Interviewer: The starting design is a nanobody against a luciferase domain-containing protein from Bacillales, numbered sequentially rather than by an antibody scheme.

Target: MKQSKRDFLMEQLLLWPGVTVQPHRFGGDEFVLDGKEIGHLHGDHLVDLMLTKPVRDRVVEAGLASPHHIYPDSGWVSVYLKTTEDVKQAIELLRMNYERIEKSRKA

Nanobody: AVQLQASGGGFVQPGGSLRLSCAASGFLSIFGGIGWFRQAPGKEREFVSYIYIVDGDAYYADSVKGRFTISRDNSKNTVYLQMNSLRAEDTATYYCAKKKHFAPGYGRVESYYWGQGTQVTVSS

Here is the predicted structure of the unmutated complex.
């Protein structure tokens, strides 16, 4: 059975220690570690997450994510899940946020 | 494809310092990072430190925090591991490695493409 992009992404992130999922206030699924948002998923097609502004600028310039559809001048980025590679890119960015949150907990 | 060369190993007394280098030849993507691992004889390869290329954000194993510092030189495509206050238990072969695209977290050996190691021996 072919797994949806949403189900695959959910399965991967929930394997990460401490990650929980809750409804996002604008719809979709919000991934959380220690009360802090890692990012959120809209249906089967879009992941949004917050990066620092300098990192966001470099990631967008490199073509790894898009400016956020509502807050294009912020640290928010959007990854549109059109291909398997897009899902992998989204997971890589979400992992960066997960590790940043985990590091701040241990400080 | 990127090629990694680890260097700078040697013999040092306890309490001493040593700086390892990991030079990348070829294109090094801003996405992902470089990790240092070490392996003592008869032991599994263990995580030491990791640095993101995009912003230089750095992570350390608990056993080396405060003693080791990972850094990068963007102009030379080179990552360094400064090792201070060395102890006998730091004796190992040290490896630098490039984290694979879409791989488990930075502390997992299966997440990396490996370069050759350099020997560090801490002995009085």
């Amino acid at each position: 059975m072919k797994q949806s992009k949403r189900d695959f992404l959910m399965e991967q992130l929930l394997l990460w220690p401490g990650v929980t999922v809750q409804p996002h206030r604008f719809g979709g699924d919000e991934f959380v570690l220690d009360g802090k948002e890692i990012g959120h998923l809209h249906g089967d097609h879009l992941v949004d997450l917050m990066l620092t502004k300098p990192v966001r600028d470099r990631v967008v310039e490199a073509g790894l994510a898009s400016p956020h559809h509502i807050y294009p001048d912020s640290g928010w980025v959007s990854v549109y899940l059109k291909t398997t590679e897009d899902v992998k890119q989204a997971i890589e960015l979400l992992r960066m946020n997960y590790e940043r949150i985990e590091k701040s907990r241990k400080a | 494809a990127v090629q990694l060369q680890a260097s700078g190993g040697g013999f040092v007394q306890p309490g001493g310092s040593l700086r390892l280098s990991c030079a990348a030849s070829g294109f090094l993507s801003i996405f992902g990072g470089i990790g240092w691992f070490r392996q003592a004889p008869g032991k599994e390869r263990e995580f030491v430190s990791y640095i993101y290329i995009v912003d230089g954000d750095a992570y350390y194993a608990d056993s080396v925090k405060g003693r080791f510092t990972i850094s990068r030189d963007n102009s030379k495509n080179t990552v360094y591991l400064q090792m201070n206050s060395l102890r006998a238990e730091d004796t190992a072969t040290y490896y630098c490695a490039k984290k694979k695209h879409f791989a488990p977290g930075y502390g997992r050996v299966e997440s990396y493409y490996w370069g050759q190691g350099t020997q560090v021996t801490v002995s009085s």

How does it sit?

Designer: Against a mostly helical surface. In CDR1, Phe31 rests on target Leu64, Glu92 and Leu93. CDR2 stretches from target Val55 and Arg58 across Met96 to Glu99 and Lys103, while CDR3 reaches target Phe8, Lys88, Ile91, Glu92 and Glu99. All structures and changes in binding here are predictions, not measurements. This design is our initial reference.

Interviewer: What happens with methionine in place of Tyr52, tryptophan in place of Val54 and glutamine in place of Tyr59?

Designer: Predicted affinity is far lower. In the reference, both tyrosines contact target Glu99, and Val54 fits against target Val55 and Arg58. Tryptophan may crowd that spot, but no reliable pose emerges to show it.

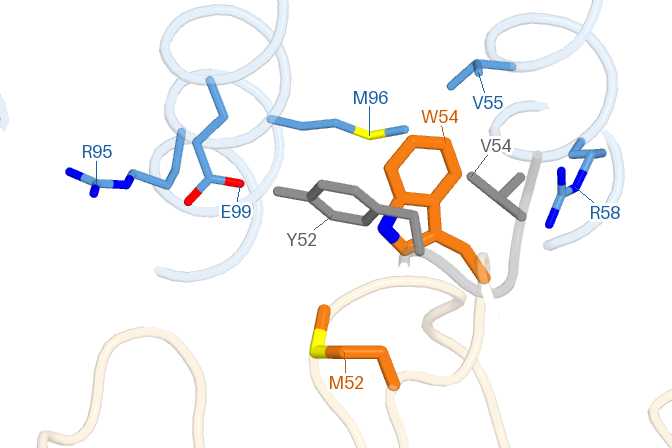
Tryptophan in place of Val54 and methionine in place of Tyr52 near target Val55, Arg58 and Glu99, with old side chains gray, new ones orange and target residues blue. Only one of the repeated predictions is pictured each time, with dashes for its possible hydrogen bonds; the description keeps to bonds found in a majority of the models.

Interviewer: And glycine in place of Phe102, serine in place of Gly105 and proline in place of Tyr106?

Designer: That design comes out far behind in the prediction, its placement uncertain. Glycine has nothing to replace the ring lying against target Phe8, Lys88 and Ile91, which probably contributes.

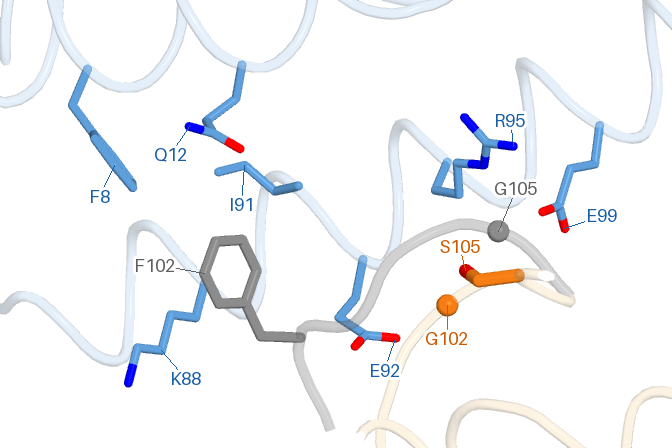
Glycine in place of Phe102 and serine in place of Gly105, overlaid on the reference pose near target Phe8, Ile91 and Arg95.

Interviewer: Glutamate in place of Val54, with leucine in place of Tyr106?

Designer: The pair is predicted to be strongly deleterious. Without a dependable pose, I can only infer that a charge suits target Val55 poorly, or that leucine disturbs the contact with target Glu99.

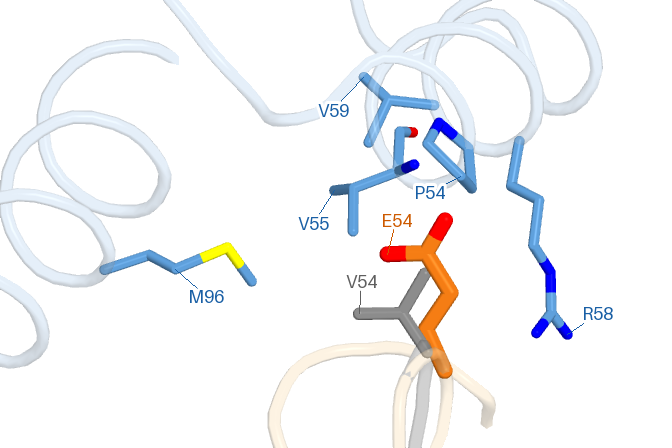
Glutamate in place of Val54, overlaid on the reference pose near target Val55 and Arg58.

Interviewer: What about glutamine in place of Phe102 and lysine in place of Ala103?

Designer: It is predicted to bind much more weakly, and its contacts are unresolved. Ala103 only grazes target Glu92, so I suspect the loss of Phe102's nonpolar packing, though lysine could also interfere.

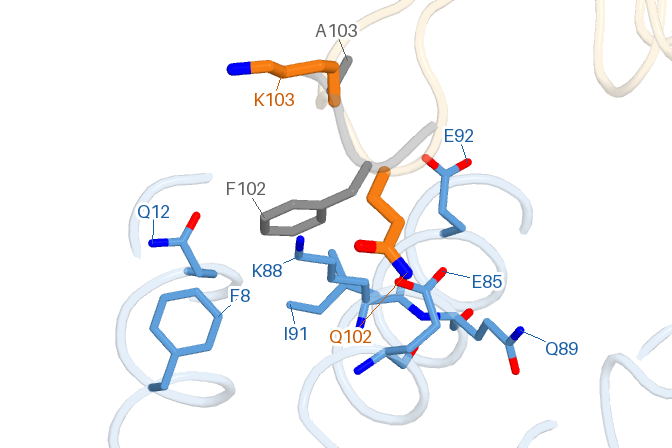
Glutamine in place of Phe102 and lysine in place of Ala103, overlaid on the reference pose near target Phe8, Ile91 and Glu92.

Interviewer: Tyrosine in place of Asp57, arginine in place of Ala58 and glutamate in place of Gly105?

Designer: The modelled interface deteriorates sharply, leaving no trustworthy pose. Asp57's salt bridge to target Lys103 is removed, and the new arginine and glutamate may face like charges at target Lys103 and Glu99, respectively.

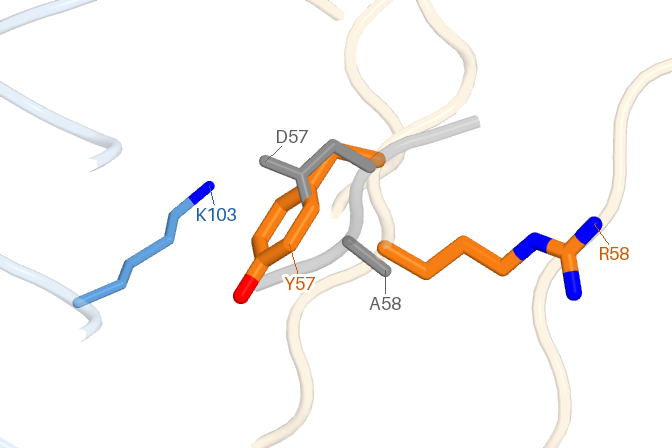
Tyrosine in place of Asp57 and arginine in place of Ala58, beside target Lys103.

Interviewer: Glutamine in place of Ala58, with threonine in place of Gly105?

Designer: Predicted affinity is lower. Ala58's backbone hydrogen-bonds to target Lys103, and Gly105 skims target Arg95 and Glu99. Larger residues may fit less easily, but their placement is unclear.

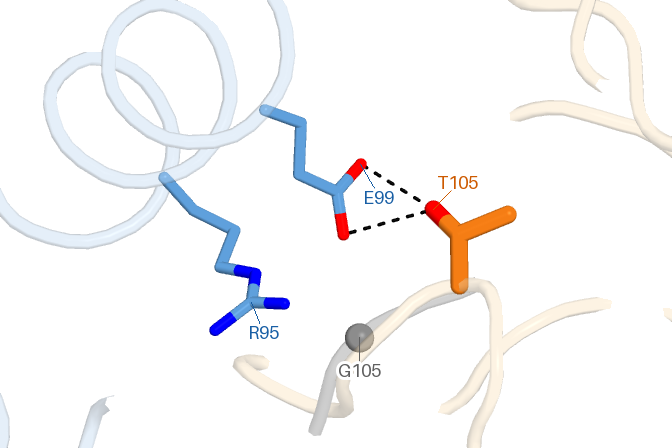
Threonine in place of Gly105, near target Arg95 and Glu99.

Interviewer: How about threonine in place of His101, glycine in place of Ala103 and proline in place of Tyr106?

Designer: Together they are predicted to be neutral, so the reference stays. The nanobody shifts: positions 101 and 106 lose steady contact, and CDR2 gives up packing against target Val55 and Met96. In apparent compensation, Tyr52 leans on target Arg95 and Glu99, and binder Pro104 meets target Trp16.

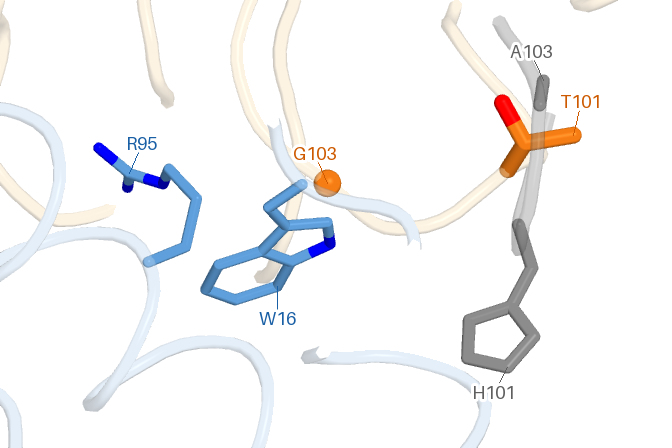
Threonine in place of His101 and glycine in place of Ala103, with target Trp16 and Arg95 and the old binder overlaid on the new pose.

Interviewer: Lysine in place of Phe31, isoleucine in place of Tyr52 and tyrosine in place of His101?

Designer: This falls far behind in the prediction, with no settled pose. Lysine would bring charge to target Leu64 and Leu93, and isoleucine cannot reproduce Tyr52's hydrogen bond to target Glu99. Either could matter.

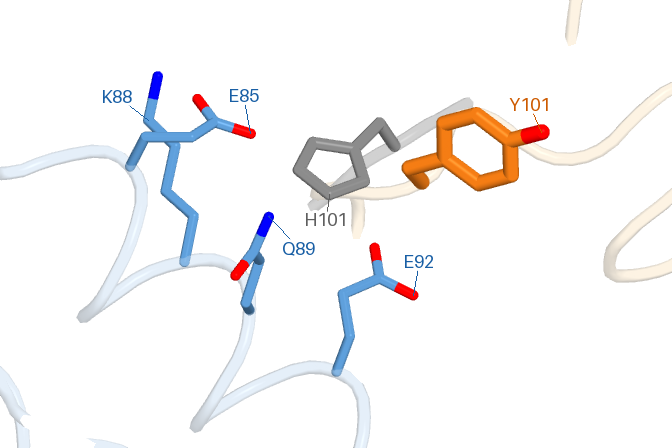
Tyrosine in place of His101, overlaid on the reference pose near target Lys88, Gln89 and Glu92.

Interviewer: Glycine in place of Ala103, with arginine in place of Gly105?

Designer: Weaker binding is predicted. Both original residues make only glancing contact and the new arrangement is uncertain, so the contacts don't explain it.

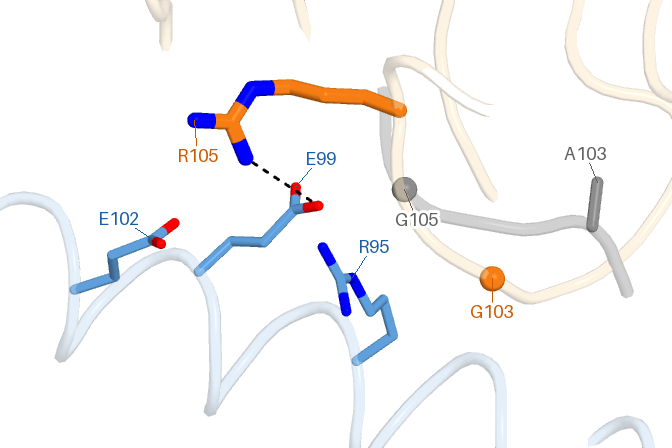
Arginine in place of Gly105 and glycine in place of Ala103, near target Arg95 and Glu99.

Interviewer: And isoleucine in place of Phe31, with glutamate in place of Tyr59?

Designer: Predicted affinity drops steeply, and no clear pose forms. Tyr59 lies along target Glu99 and Lys103, where glutamate could lose packing and repel the former. Isoleucine stays nonpolar, and its own effect can't be separated.

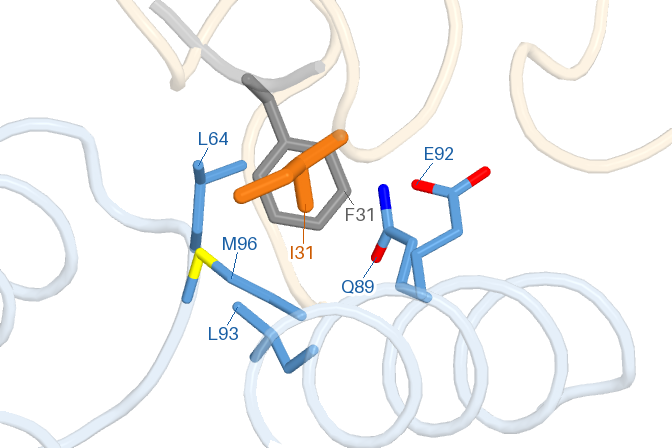
Isoleucine in place of Phe31, near target Leu64 and Leu93.

Interviewer: Arginine in place of Tyr52, with alanine in place of Tyr106?

Designer: These mutations are predicted to be highly deleterious. Both tyrosines contact target Glu99, so replacing them together may leave that patch poorly covered. Where the arginine settles is unknown.

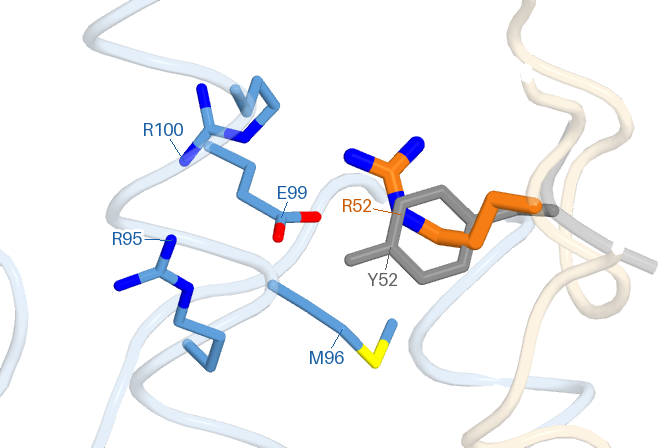
Arginine in place of Tyr52, near target Met96 and Glu99.

Interviewer: Asparagine in place of both Phe31 and Phe102, with tryptophan in place of Tyr59?

Designer: The modelled interface deteriorates badly, without a credible pose. Small polar amides probably cannot replace the rings on two nonpolar target patches, Leu64 with Leu93 and Phe8 with Ile91.

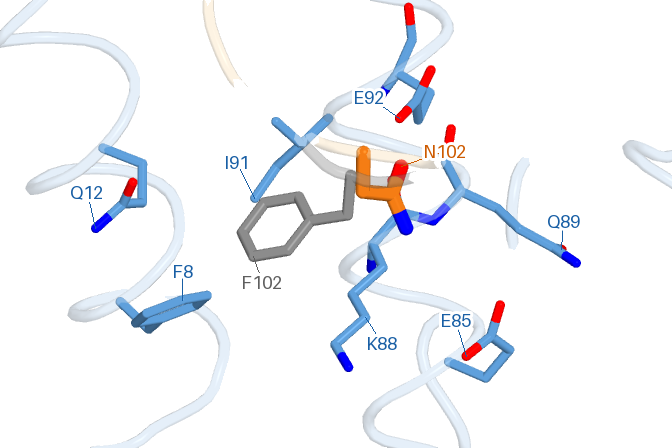
Asparagine in place of Phe102, overlaid on the reference pose near target Phe8 and Ile91.

Interviewer: Arginine in place of Tyr52, isoleucine in place of Val54 and phenylalanine in place of His101?

Designer: This design is predicted to bind far more tightly and becomes the reference. Where histidine meets only target Glu92, Phe101 also covers Glu85, Lys88 and Gln89, polar residues whose carbon stems can support a ring. Ile54 adds target Met96, though the backbone hydrogen bond to target Arg58 goes. Arg52 keeps target Met96 and forms a salt bridge with Glu99. Binder Arg72 also no longer sits near the like-charged target Arg58. No single mutation can take the credit.

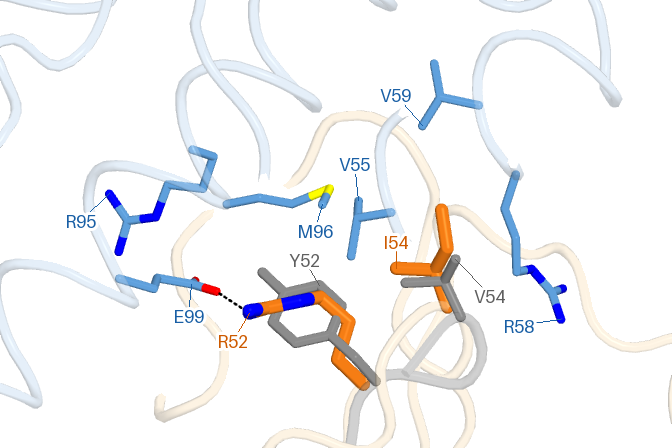
Isoleucine in place of Val54 and arginine in place of Tyr52, near target Val55, Arg58, Met96 and Glu99.

Interviewer: From there, methionine in place of Phe101 and tyrosine in place of Phe102?

Designer: It comes out behind in the prediction. Met101 merely brushes target Glu92, Tyr102 loses target Phe8, and Ile54 leaves target Val55. New contacts, including a backbone hydrogen bond between Tyr102 and target Trp16, apparently fail to compensate, and binder Lys99 now approaches the like-charged target Arg95.

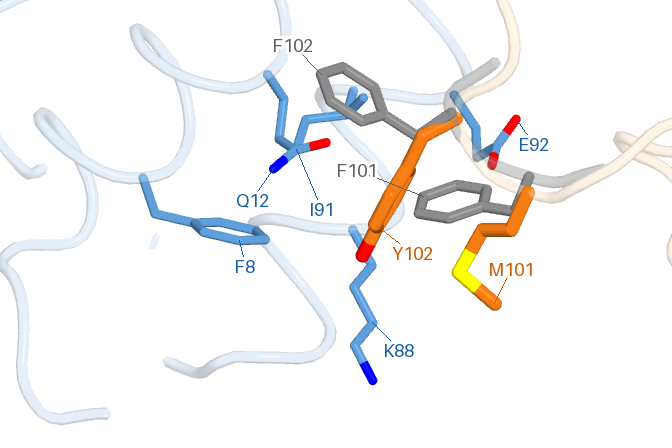
Tyrosine in place of Phe102 and methionine in place of Phe101 near target Phe8, Lys88 and Glu92, with the old binder overlaid on the new pose.

Interviewer: Tyrosine in place of Phe101, with lysine in place of Gly105?

Designer: Predicted affinity is much lower, and the pose is unreliable. Tyrosine keeps the ring, so lysine near target Arg95 is a plausible cause, although the added hydroxyl could also hurt.

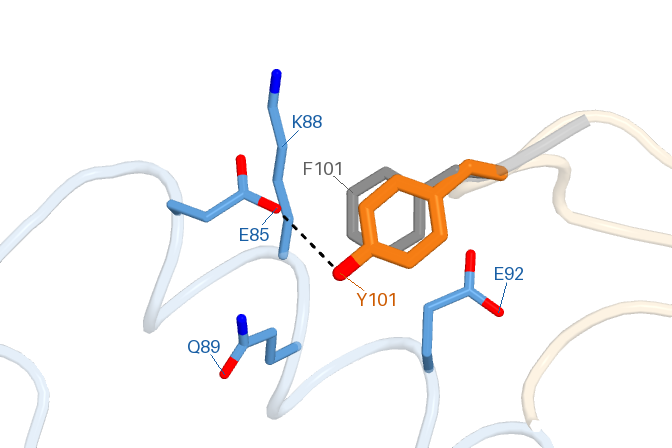
Tyrosine in place of Phe101, near target Glu85, Lys88, Gln89 and Glu92.

Interviewer: What about histidine in place of Phe31 and glutamate in place of Asp55?

Designer: Far weaker binding is predicted, with no firm placement. Asp55 hardly reaches target Val55 in this reference, so a more polar ring against target Leu64 and Leu93 seems the likelier problem.

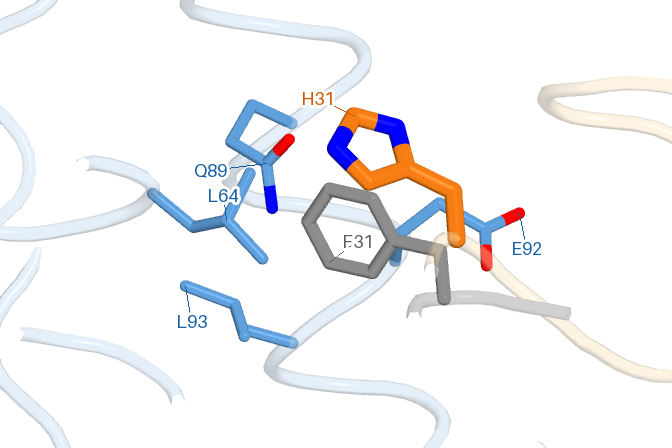
Histidine in place of Phe31, near target Leu64 and Leu93.

Interviewer: Leucine in place of Phe31, with tyrosine in place of Arg52?

Designer: The design comes out ahead in the prediction and is the new reference. Leu31 keeps target Leu64 but gives up Gln89, Glu92 and Leu93. Tyr52 stays on target Met96, exchanging the salt bridge with Glu99 for a hydrogen bond, and Tyr59 gains a hydrogen bond to target Arg100's backbone. The loops may seat better, but neither mutation is isolated.

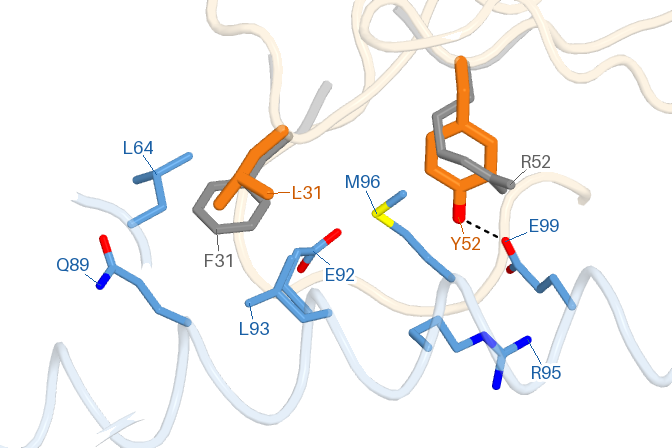
Leucine in place of Phe31 and tyrosine in place of Arg52, near target Leu64, Met96 and Glu99.

Interviewer: Tryptophan in place of both Tyr59 and Gly105, with asparagine in place of Phe101?

Designer: The modelled interface deteriorates greatly. Trp59 still lies against target Glu99 and Lys103 but loses the bond to Arg100. Asn101 retains only target Glu92, and Trp105 just grazes target Arg95. The added bulk seems to recover none of what is lost.

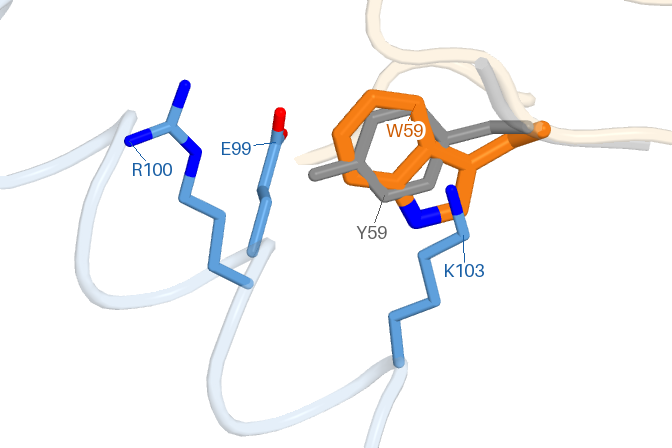
Tryptophan in place of Tyr59, near target Glu99, Arg100 and Lys103.

Interviewer: Which design is best overall?

Designer: The one with leucine in place of Phe31, isoleucine in place of Val54 and phenylalanine in place of His101. Its predicted affinity is far higher than the start's, with moderate confidence in the modelled interface.

Its sequence: AVQLQASGGGFVQPGGSLRLSCAASGFLSILGGIGWFRQAPGKEREFVSYIYIIDGDAYYADSVKGRFTISRDNSKNTVYLQMNSLRAEDTATYYCAKKKFFAPGYGRVESYYWGQGTQVTVSS

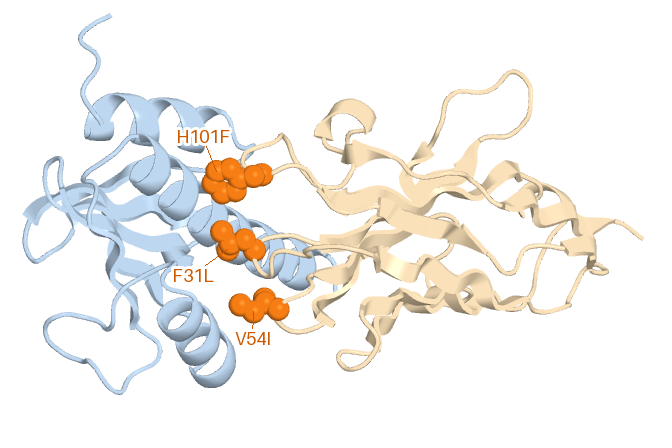
The whole final complex, target pale blue and binder pale orange, with side chains that differ from the start as orange spheres.

Interviewer: So what does this target want from a binder?

Designer: The mutations come in groups, so each preference is an inference. The predictions favor phenylalanines at binder 101 and 102, one along the target helix from Glu85 to Glu92, the other against target Phe8 and Ile91. They favor nonpolar residues at binder 31 and 54: leucine on target Leu64, and isoleucine on target Val55 and Arg58. Binder Tyr52 and Tyr59 combine packing with hydrogen bonds around target Met96, Glu99 and Arg100, although arginine can also serve at 52, and binder Asp57 pairs with target Lys103.

They disfavor small, polar or charged replacements for the nonpolar anchors, and every design that enlarges binder Ala58 or Gly105 falls behind. Even on this highly charged surface, the predictions favor well-fitted nonpolar packing supported by a few polar bonds.